# Changes to a minibinder against an SMI1/KNR4 family protein

The target is an SMI1/KNR4 family protein from Planctomycetales.

Target sequence: MSITDWYIAQFRDTLGEPLRASDGIPDSENDDQLGSRRIPTALRDYYRVAGNHWLNTNHNHLRPLSALETVDGYTIFMDENQVIVQWALRNSDREQDDPIVYQGQLTNSTHEWHPERYSFSRFIIAMWRWTLTGEDPE

Starting minibinder: DELRAFLEKKADAYAEALRKRKGVSNVEASIEERDGETFIELRYDLEDADGEVDKRRVQAYADTIKPEDDNFPFPIFNN

The two are predicted to dock like this:
């Protein structure tokens, strides 16, 4: 099962209805936003199938691909609703299809980045479920 | 003053909410001031299913905190 197929199934189960084509961002638009930046398959596939979905900005804020920001070797893809923390992928992991997500803070002078125990694909599904229910991931 | 009292209540609420989460222990909260900015610093231990402990520190700046929300502001991913 591809990562894309897994997203489609998991989002259907989470929302009770299928993702629509308009929930995704076409590859040509994503490529334009990324320029020469290389990102893991799981992140790229997510924007293609769900990058326009309302959940991405309902509480926490998924960054558009043009606004990805690299700080100290970590590329930030999501800001917490009150900007208390950010979530990022470690650049040294970018050749992995579905790397581990890290949590950190831009305002911390030490820029401590801590692994979440979830890969990006698992992280984003858990985040949607938390946004809808308030329950921590299992 | 009024800001300090608000932050103390919020820090207590965040710490209590965090103490209830699976895998979280040794929660401490303090109000800190640095370079003219005031923030709540939360420190806690996060234990995974294998018993490994990750020490976490987060800072919630006073100007970002929503007064109406006492829940800890993000999920705990300790699997």
């Amino acid at each position: 099962m591809s990562i894309t197929d897994w997203y489609i199934a998991q989002f259907r189960d989470t929302l009770g209805e299928p993702l629509r084509a308009s929930d995704g961002i076409p590859d040509s638009e994503n490529d334009d936003q990324l320029g020469s930046r290389r990102i893991p398959t799981a992140l790229r596939d997510y924007y293609r199938v769900a990058g326009n979905h309302w959940l991405n900005t309902n509480h926490n804020h998924l960054r558009p691909l043009s606004a990805l920001e690299t700080v100290d070797g970590y590329t930030i893809f999501m800001d917490e609703n009150q900007v208390i923390v950010q979530w990022a992928l470690r650049n040294s992991d970018r050749e992995q299809d579905d790397p581990i997500v890290y949590q950190g803070q831009l305002t911390n002078s030490t820029h401590e980045w801590h692994p979440e125990r979830y890969s990006f694909s698992r992280f984003i599904i858990a985040m949607w479920r938390w946004t809808l229910t308030g329950e921590d991931p299992e | 003053d009024e800001l300090r009292a608000f932050l103390e209540k919020k820090a207590d609420a965040y710490a209590e909410a965090l103490r209830k989460r699976k895998g979280v222990s040794n929660v401490e909260a303090s109000i800190e001031e640095r370079d003219g900015e005031t923030f709540i610093e939360l420190r806690y231990d996060l234990e995974d299913a294998d018993g490994e402990v990750d020490k976490r520190r987060v800072q919630a700046y006073a100007d970002t905190i929503k007064p109406e929300d006492d829940n800890f502001p993000f999920p705990i991913f300790n699997n």

All structures and binding outcomes here are computed predictions, and none has been measured in an experiment.

## Round 1: R56→K

R56, on the binder's third strand, hydrogen-bonds to the target's Q103 and the backbone of P115, rests against H114 and forms a salt bridge with E116. Lysine here is a large predicted loss, so the starting design remains the incumbent. The variant cannot be placed on the target with confidence. Since the charge is conserved, arginine's reach and branched hydrogen-bonding group probably matter.

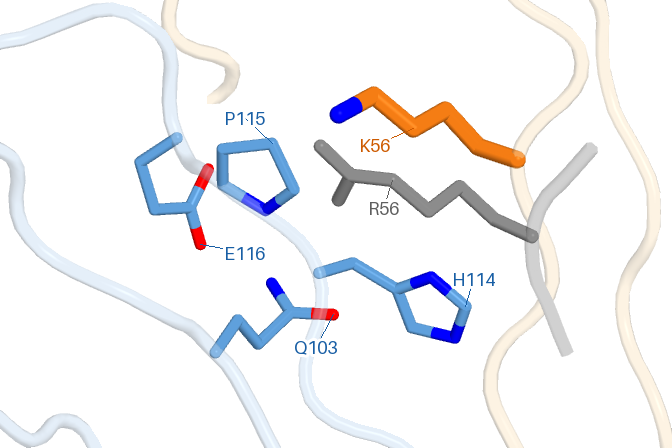
R56→K, with the old side chain in gray, the new one in orange, and target residues Q103, H114, P115 and E116 in blue. Here and below, any dashes link polar atoms that lie close in one sampled model; the text follows the consensus of the predictions, so the two can differ.

## Round 2: N78→V

N78, in the binder's C-terminal tail, only grazes the target's R117. Valine is predicted to weaken binding severely and is dropped. No reliable complex emerges, which so slight a contact does not explain. A β-branched residue may disfavor the backbone shape the tail needs.

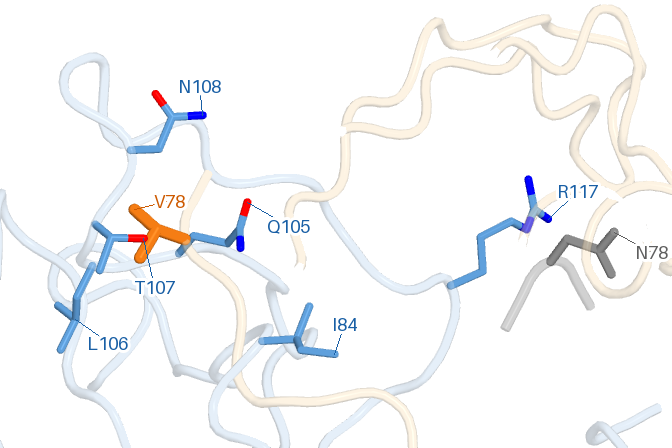
N78→V overlaid on the earlier pose, with target residues including I84, Q105 and R117.

## Round 3: Q59→T/F77→H

The binder's Q59, on the third strand, makes a backbone hydrogen bond to the target's Q105. F77, in the tail, nestles among target residues E116, Y118, F123, A126, M127 and P137. The pair makes a far poorer predicted binder, with no dependable placement. Polar histidine in a largely hydrophobic pocket is the likelier cause, though the changes are not tested separately.

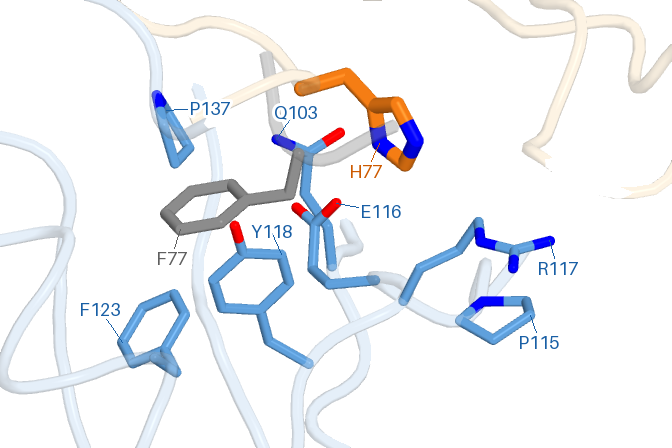
F77→H overlaid on the earlier pose, near target residues E116, Y118, F123 and P137.

## Round 4: F74→L

The binder's loop residue F74 lies against the target's E80, V85, W87 and Q103. Leucine leaves predicted binding about the same, so phenylalanine stays. L74 keeps all those neighbors except Q103. Elsewhere, binder I76 settles against target D136, while binder K66 loses its hydrogen bond to N81 and its packing against Q82. A sizable hydrophobic side chain seems sufficient here, even without a ring.

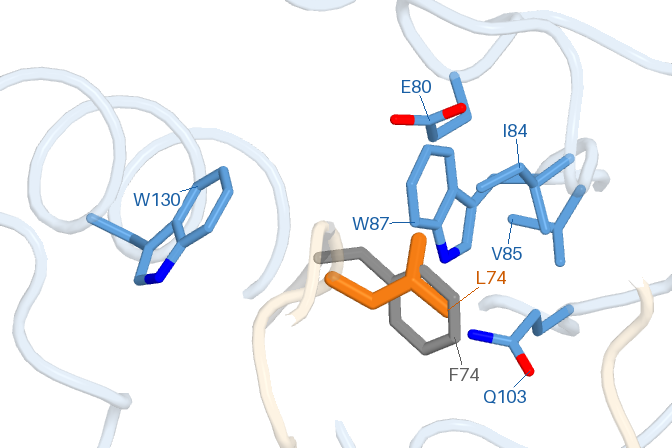
F74→L with target residues E80, V85, W87 and Q103.

## Round 5: K9→E

K9, on the binder's first helix, has no steady contact with the target. Reversing its charge is predicted to be neutral, and the incumbent stands. Glutamate also stays clear of the target. Binder V58 picks up target I84, while binder K66 lets go of N81 and Q82, suggesting that those polar contacts are dispensable or easily offset.

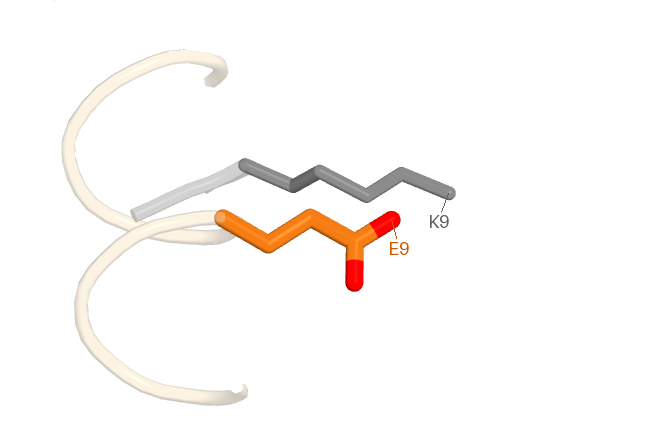
K9→E, with no target residue close enough to be drawn.

## Round 6: D54→L/I76→Y

The binder's D54, on the third strand, brushes the target's H114, and I76 in the tail makes a backbone hydrogen bond to the target's D136. Together the changes are predicted to destabilize the complex greatly, and neither is kept. The binder's placement becomes uncertain. Tyrosine might displace the tail, or leucine might unsettle the strand, but the pairing leaves the cause open.

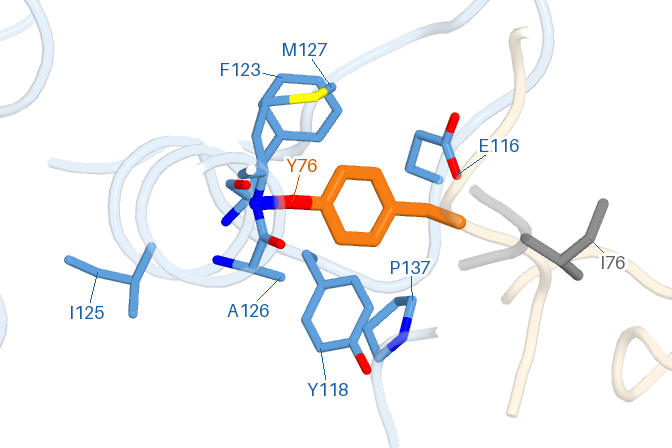
I76→Y with target residues including Y118, F123, M127 and P137.

## Round 7: D48→N

D48, on the binder's second strand, sits against the target's R117 and forms a salt bridge with it. Asparagine brings no clear predicted difference and is not adopted. N48 still touches R117, binder E52 takes over the salt bridge, and binder I76 gains packing against D136. The nearby acid plausibly covers for the lost charge.

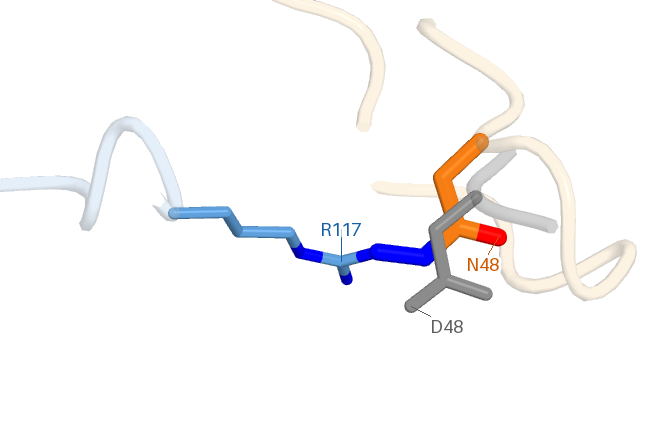
D48→N beside target residue R117.

## Round 8: V58→Y

V58, on the binder's third strand, touches the target's V85. With tyrosine, predicted binding is level with the incumbent, which stays. The larger side chain spans target I84, V85 and Q105 and hydrogen-bonds to Q103, but binder Y61 comes away from T107. The added contacts may simply balance the cost of fitting the ring.

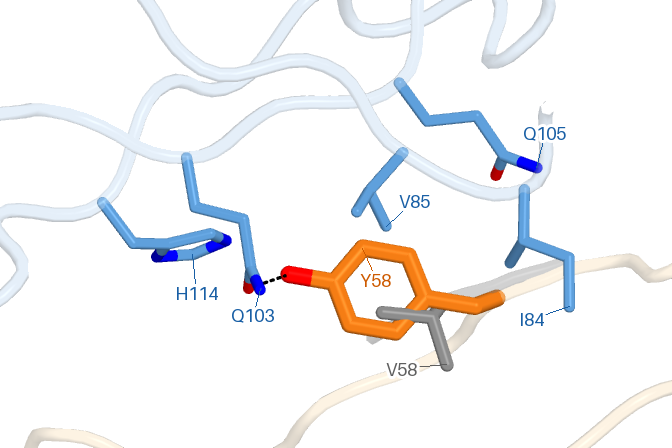
V58→Y with target residues I84, V85, Q103 and Q105.

## Round 9: Y61→G/T64→R

The binder's Y61, on the third strand, leans on the target's T107, and T64 in the following loop hydrogen-bonds to the backbone of the target's Q82. The result is a predicted tie, and neither change is carried forward. G61 makes no steady contact, while R64 lies against target V83. Binder V58 gains I84, and binder K66 releases N81 and Q82. Neither original side chain appears essential.

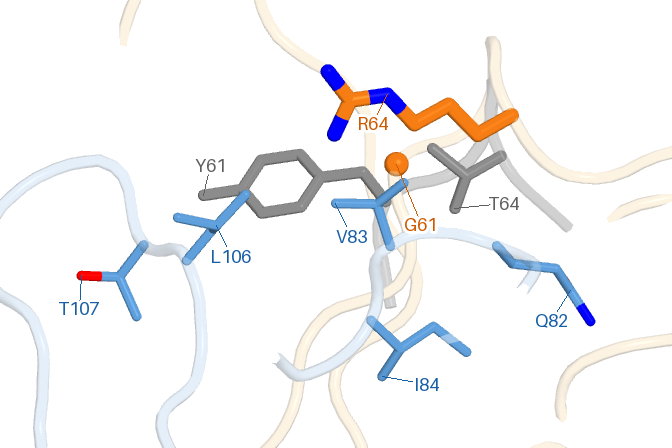
Y61→G/T64→R with target residues Q82, V83, I84 and T107.

## Round 10: R56→N/F77→Y

The binder's R56 engages target Q103 and the stretch from H114 to E116, while F77 fills the pocket around target F123. Changing both is a large predicted loss, leaving no trustworthy binding mode. Asparagine lacks arginine's reach and charge, and tyrosine brings a hydroxyl to a mostly nonpolar site. Given round 1, losing R56 could suffice, so tyrosine cannot be judged on its own.

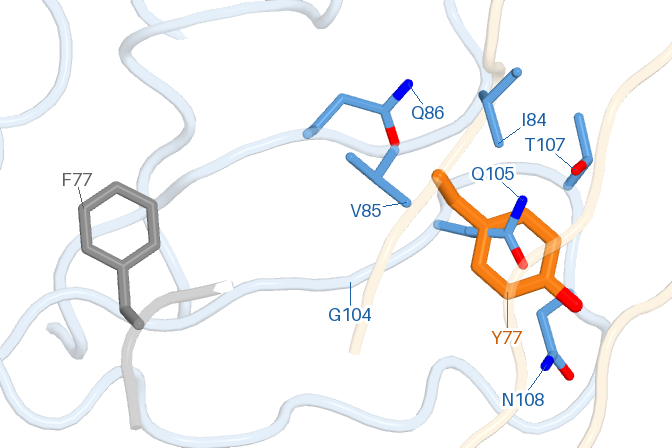
F77→Y overlaid on the earlier pose, with target residues including I84, V85 and Q105.

## Round 11: R21→K/A49→Y

Both positions lie in binder loops: R21 forms a salt bridge with the target's D136, and A49 has no steady partner. The pair is predicted to strengthen binding and becomes the incumbent. K21 keeps the salt bridge and also packs against D136, Y49 just reaches target R117, and binder V58 loses contact with V85. A snugger fit at D136 may help, but neither change can be credited alone.

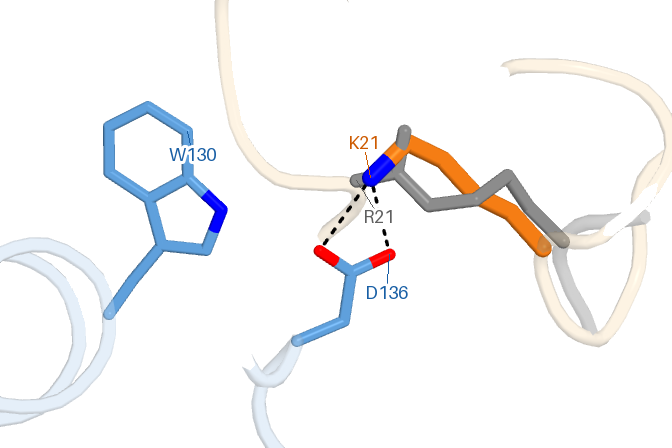
R21→K with target residues W130 and D136.

## Round 12: F77→R

The binder's F77, whose ring occupies the pocket lined by target Y118, F123, A126, M127 and P137, now changes alone. Arginine gives a far poorer predicted binder and is discarded. No convincing complex forms, probably because burying a charge among these residues is costly. That reading also fits the paired histidine and tyrosine changes, both of which add polarity here.

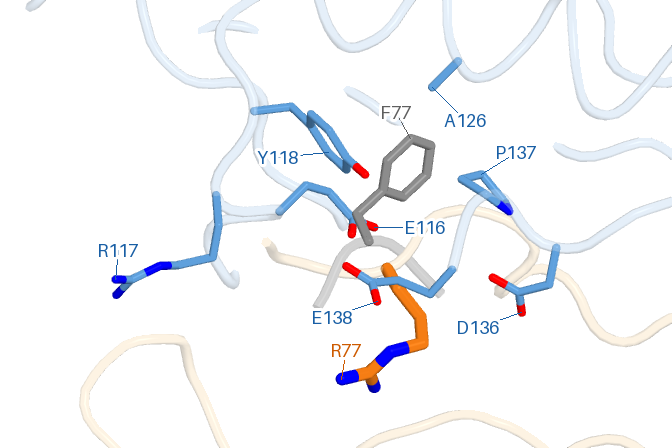
F77→R with target residues including E116, Y118, A126 and P137.

## Round 13: K21→V

The incumbent's K21 lies against the target's D136 and pairs with its charge. Valine is predicted to weaken binding sharply, so lysine stays. The variant has no well-defined position on the target. Both arginine and lysine make the salt bridge that valine cannot, suggesting that this loop needs a long, positive side chain.

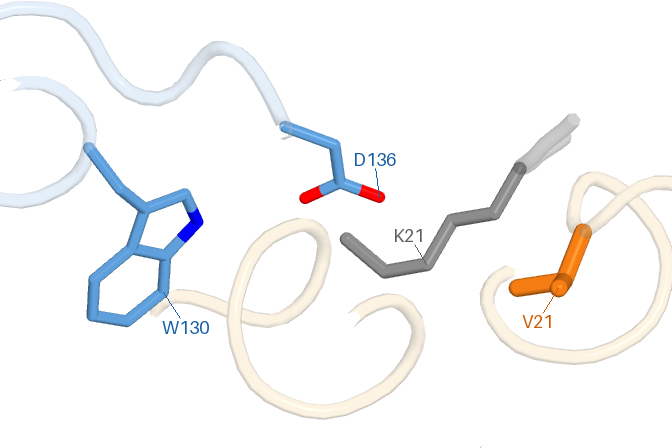
K21→V overlaid on the earlier pose, with target residues W130 and D136.

## Round 14: T64→N

In the incumbent, loop residue T64 only skims the target's Q82 and I84. Asparagine is a predicted gain and is carried forward. N64 itself touches target Q82 and V83 only lightly, but Y14, on the binder's first helix, gains a hydrogen bond to Q82. The benefit may be indirect, with asparagine allowing a loop shape that brings those partners together.

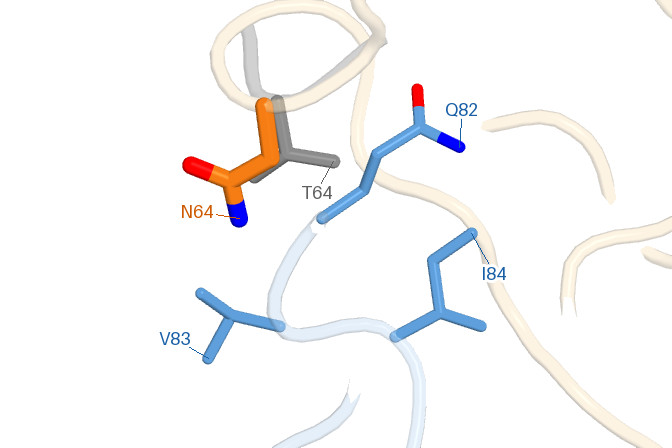
T64→N with target residues Q82, V83 and I84.

## Round 15: N79→D

N79, the binder's C-terminal residue, makes glancing contact with the target's R117 and E138. Predicted binding is essentially unchanged by aspartate, and the incumbent holds. D79 rests against E138, putting like charges close together. The added packing may offset the repulsion, or solvent may screen it at the chain ends.

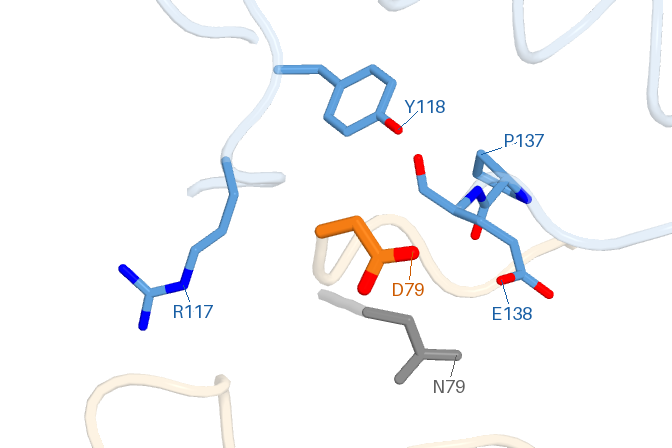
N79→D with target residues R117, Y118, P137 and E138.

## Round 16: A60→S

A60, on the binder's third strand, presses against the target's I84. Serine is predicted to destabilize the complex severely and is not kept. The binder can no longer be positioned reliably. Although serine adds only a hydroxyl, that group would probably have to shed water against a hydrocarbon side chain that offers no hydrogen bond in return.

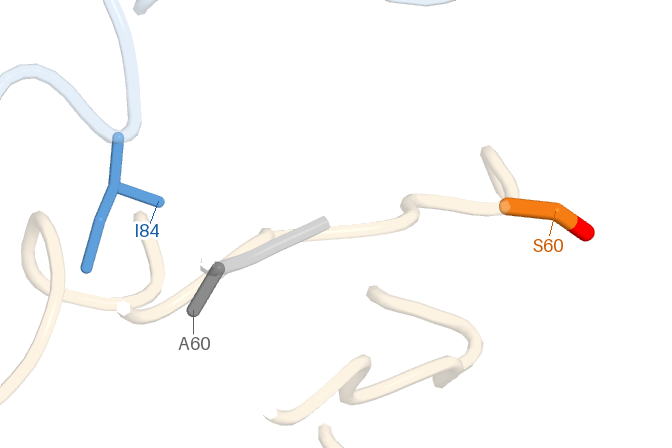
A60→S overlaid on the earlier pose, beside target residue I84.

## Round 17: F74→T

The incumbent's F74 covers the target's V85, W87 and Q103. Threonine brings a large predicted loss, and phenylalanine stays. T74 merely grazes target W130, and the backbone hydrogen bonds from binder Q59 to Q105 and binder I76 to D136 disappear. Binder R34 gains a hydrogen bond to N108 and binder V58 meets Q105, without making up the loss. Since leucine is tolerated in round 4, threonine is probably too small and polar to seat this loop.

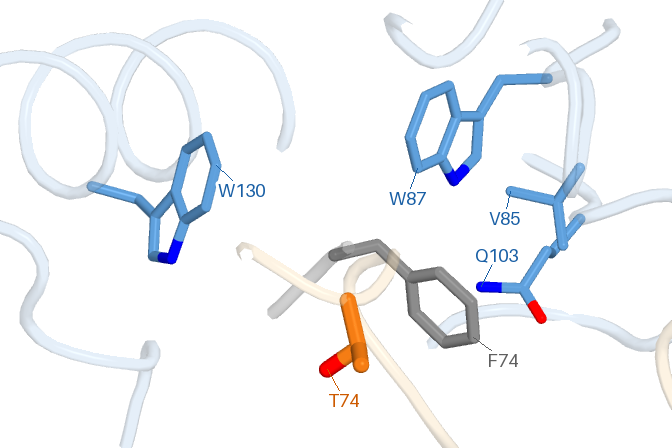
F74→T with target residues V85, W87, Q103 and W130.

## Round 18: R56→D

In the incumbent, R56 lies along the target's H114. Aspartate makes a far poorer predicted binder and is set aside. As with the other replacements here, no confident arrangement emerges. A short acid probably cannot reproduce arginine's packing, and the target's nearby E116 may repel it.

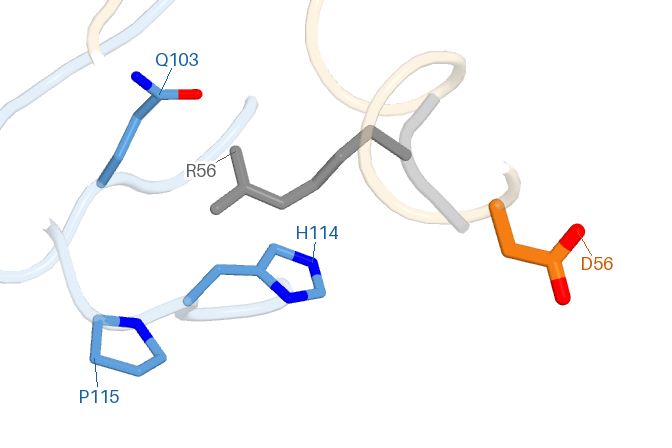
R56→D with target residues Q103, H114 and P115.

## Round 19: I65→L

The binder's loop residue I65 has only marginal contact with the target's Q82. Leucine is predicted to stabilize the complex, and this variant becomes the incumbent. L65 brushes target Q82 and I84, too little to explain the gain. Moving the side chain's branch away from the backbone may ease the loop, as T64→N might next door.

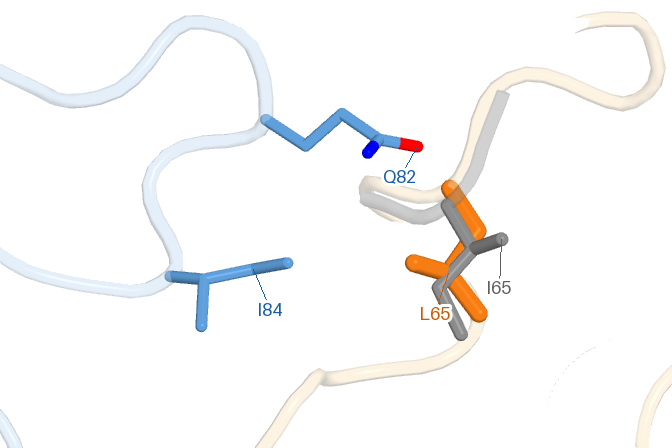
I65→L with target residues Q82 and I84.

## The final design

The best design carries R21→K/A49→Y/T64→N/I65→L. It is a far better predicted binder than the start, with a confidently modelled interface.

Final sequence: DELRAFLEKKADAYAEALRKKKGVSNVEASIEERDGETFIELRYDLEDYDGEVDKRRVQAYADNLKPEDDNFPFPIFNN

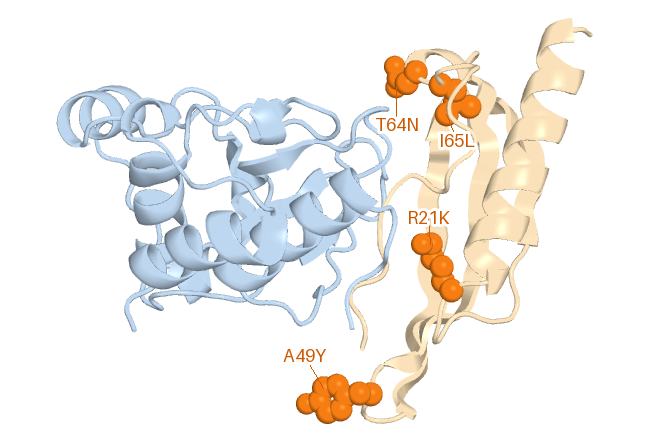
The final complex, with the target in pale blue, the binder in pale orange and the side chains that differ from the start as orange spheres.

## What this target wants from a binder

The predictions favor hydrophobic anchors: binder F77 in the pocket around target Y118, F123 and M127, phenylalanine or leucine at position 74 over target V85 and W87, and alanine at 60 against target I84. Binder P73 and P75, never varied, add packing, while backbone hydrogen bonds tie binder Q59 to target Q105 and binder I76 to target D136.

Around those anchors, they favor arginine specifically at binder position 56, beside target H114, and lysine or arginine at 21, facing target D136. Asparagine at 64 and leucine at 65 suit the binder loop near target Q82, whereas positions 9, 48, 58, 61 and 79 tolerate the changes tried.

The predictions argue against adding polarity at the hydrophobic anchors, replacing R56, removing the positive side chain at 21, or putting valine at 78, where even a residue that hardly meets the target appears to matter.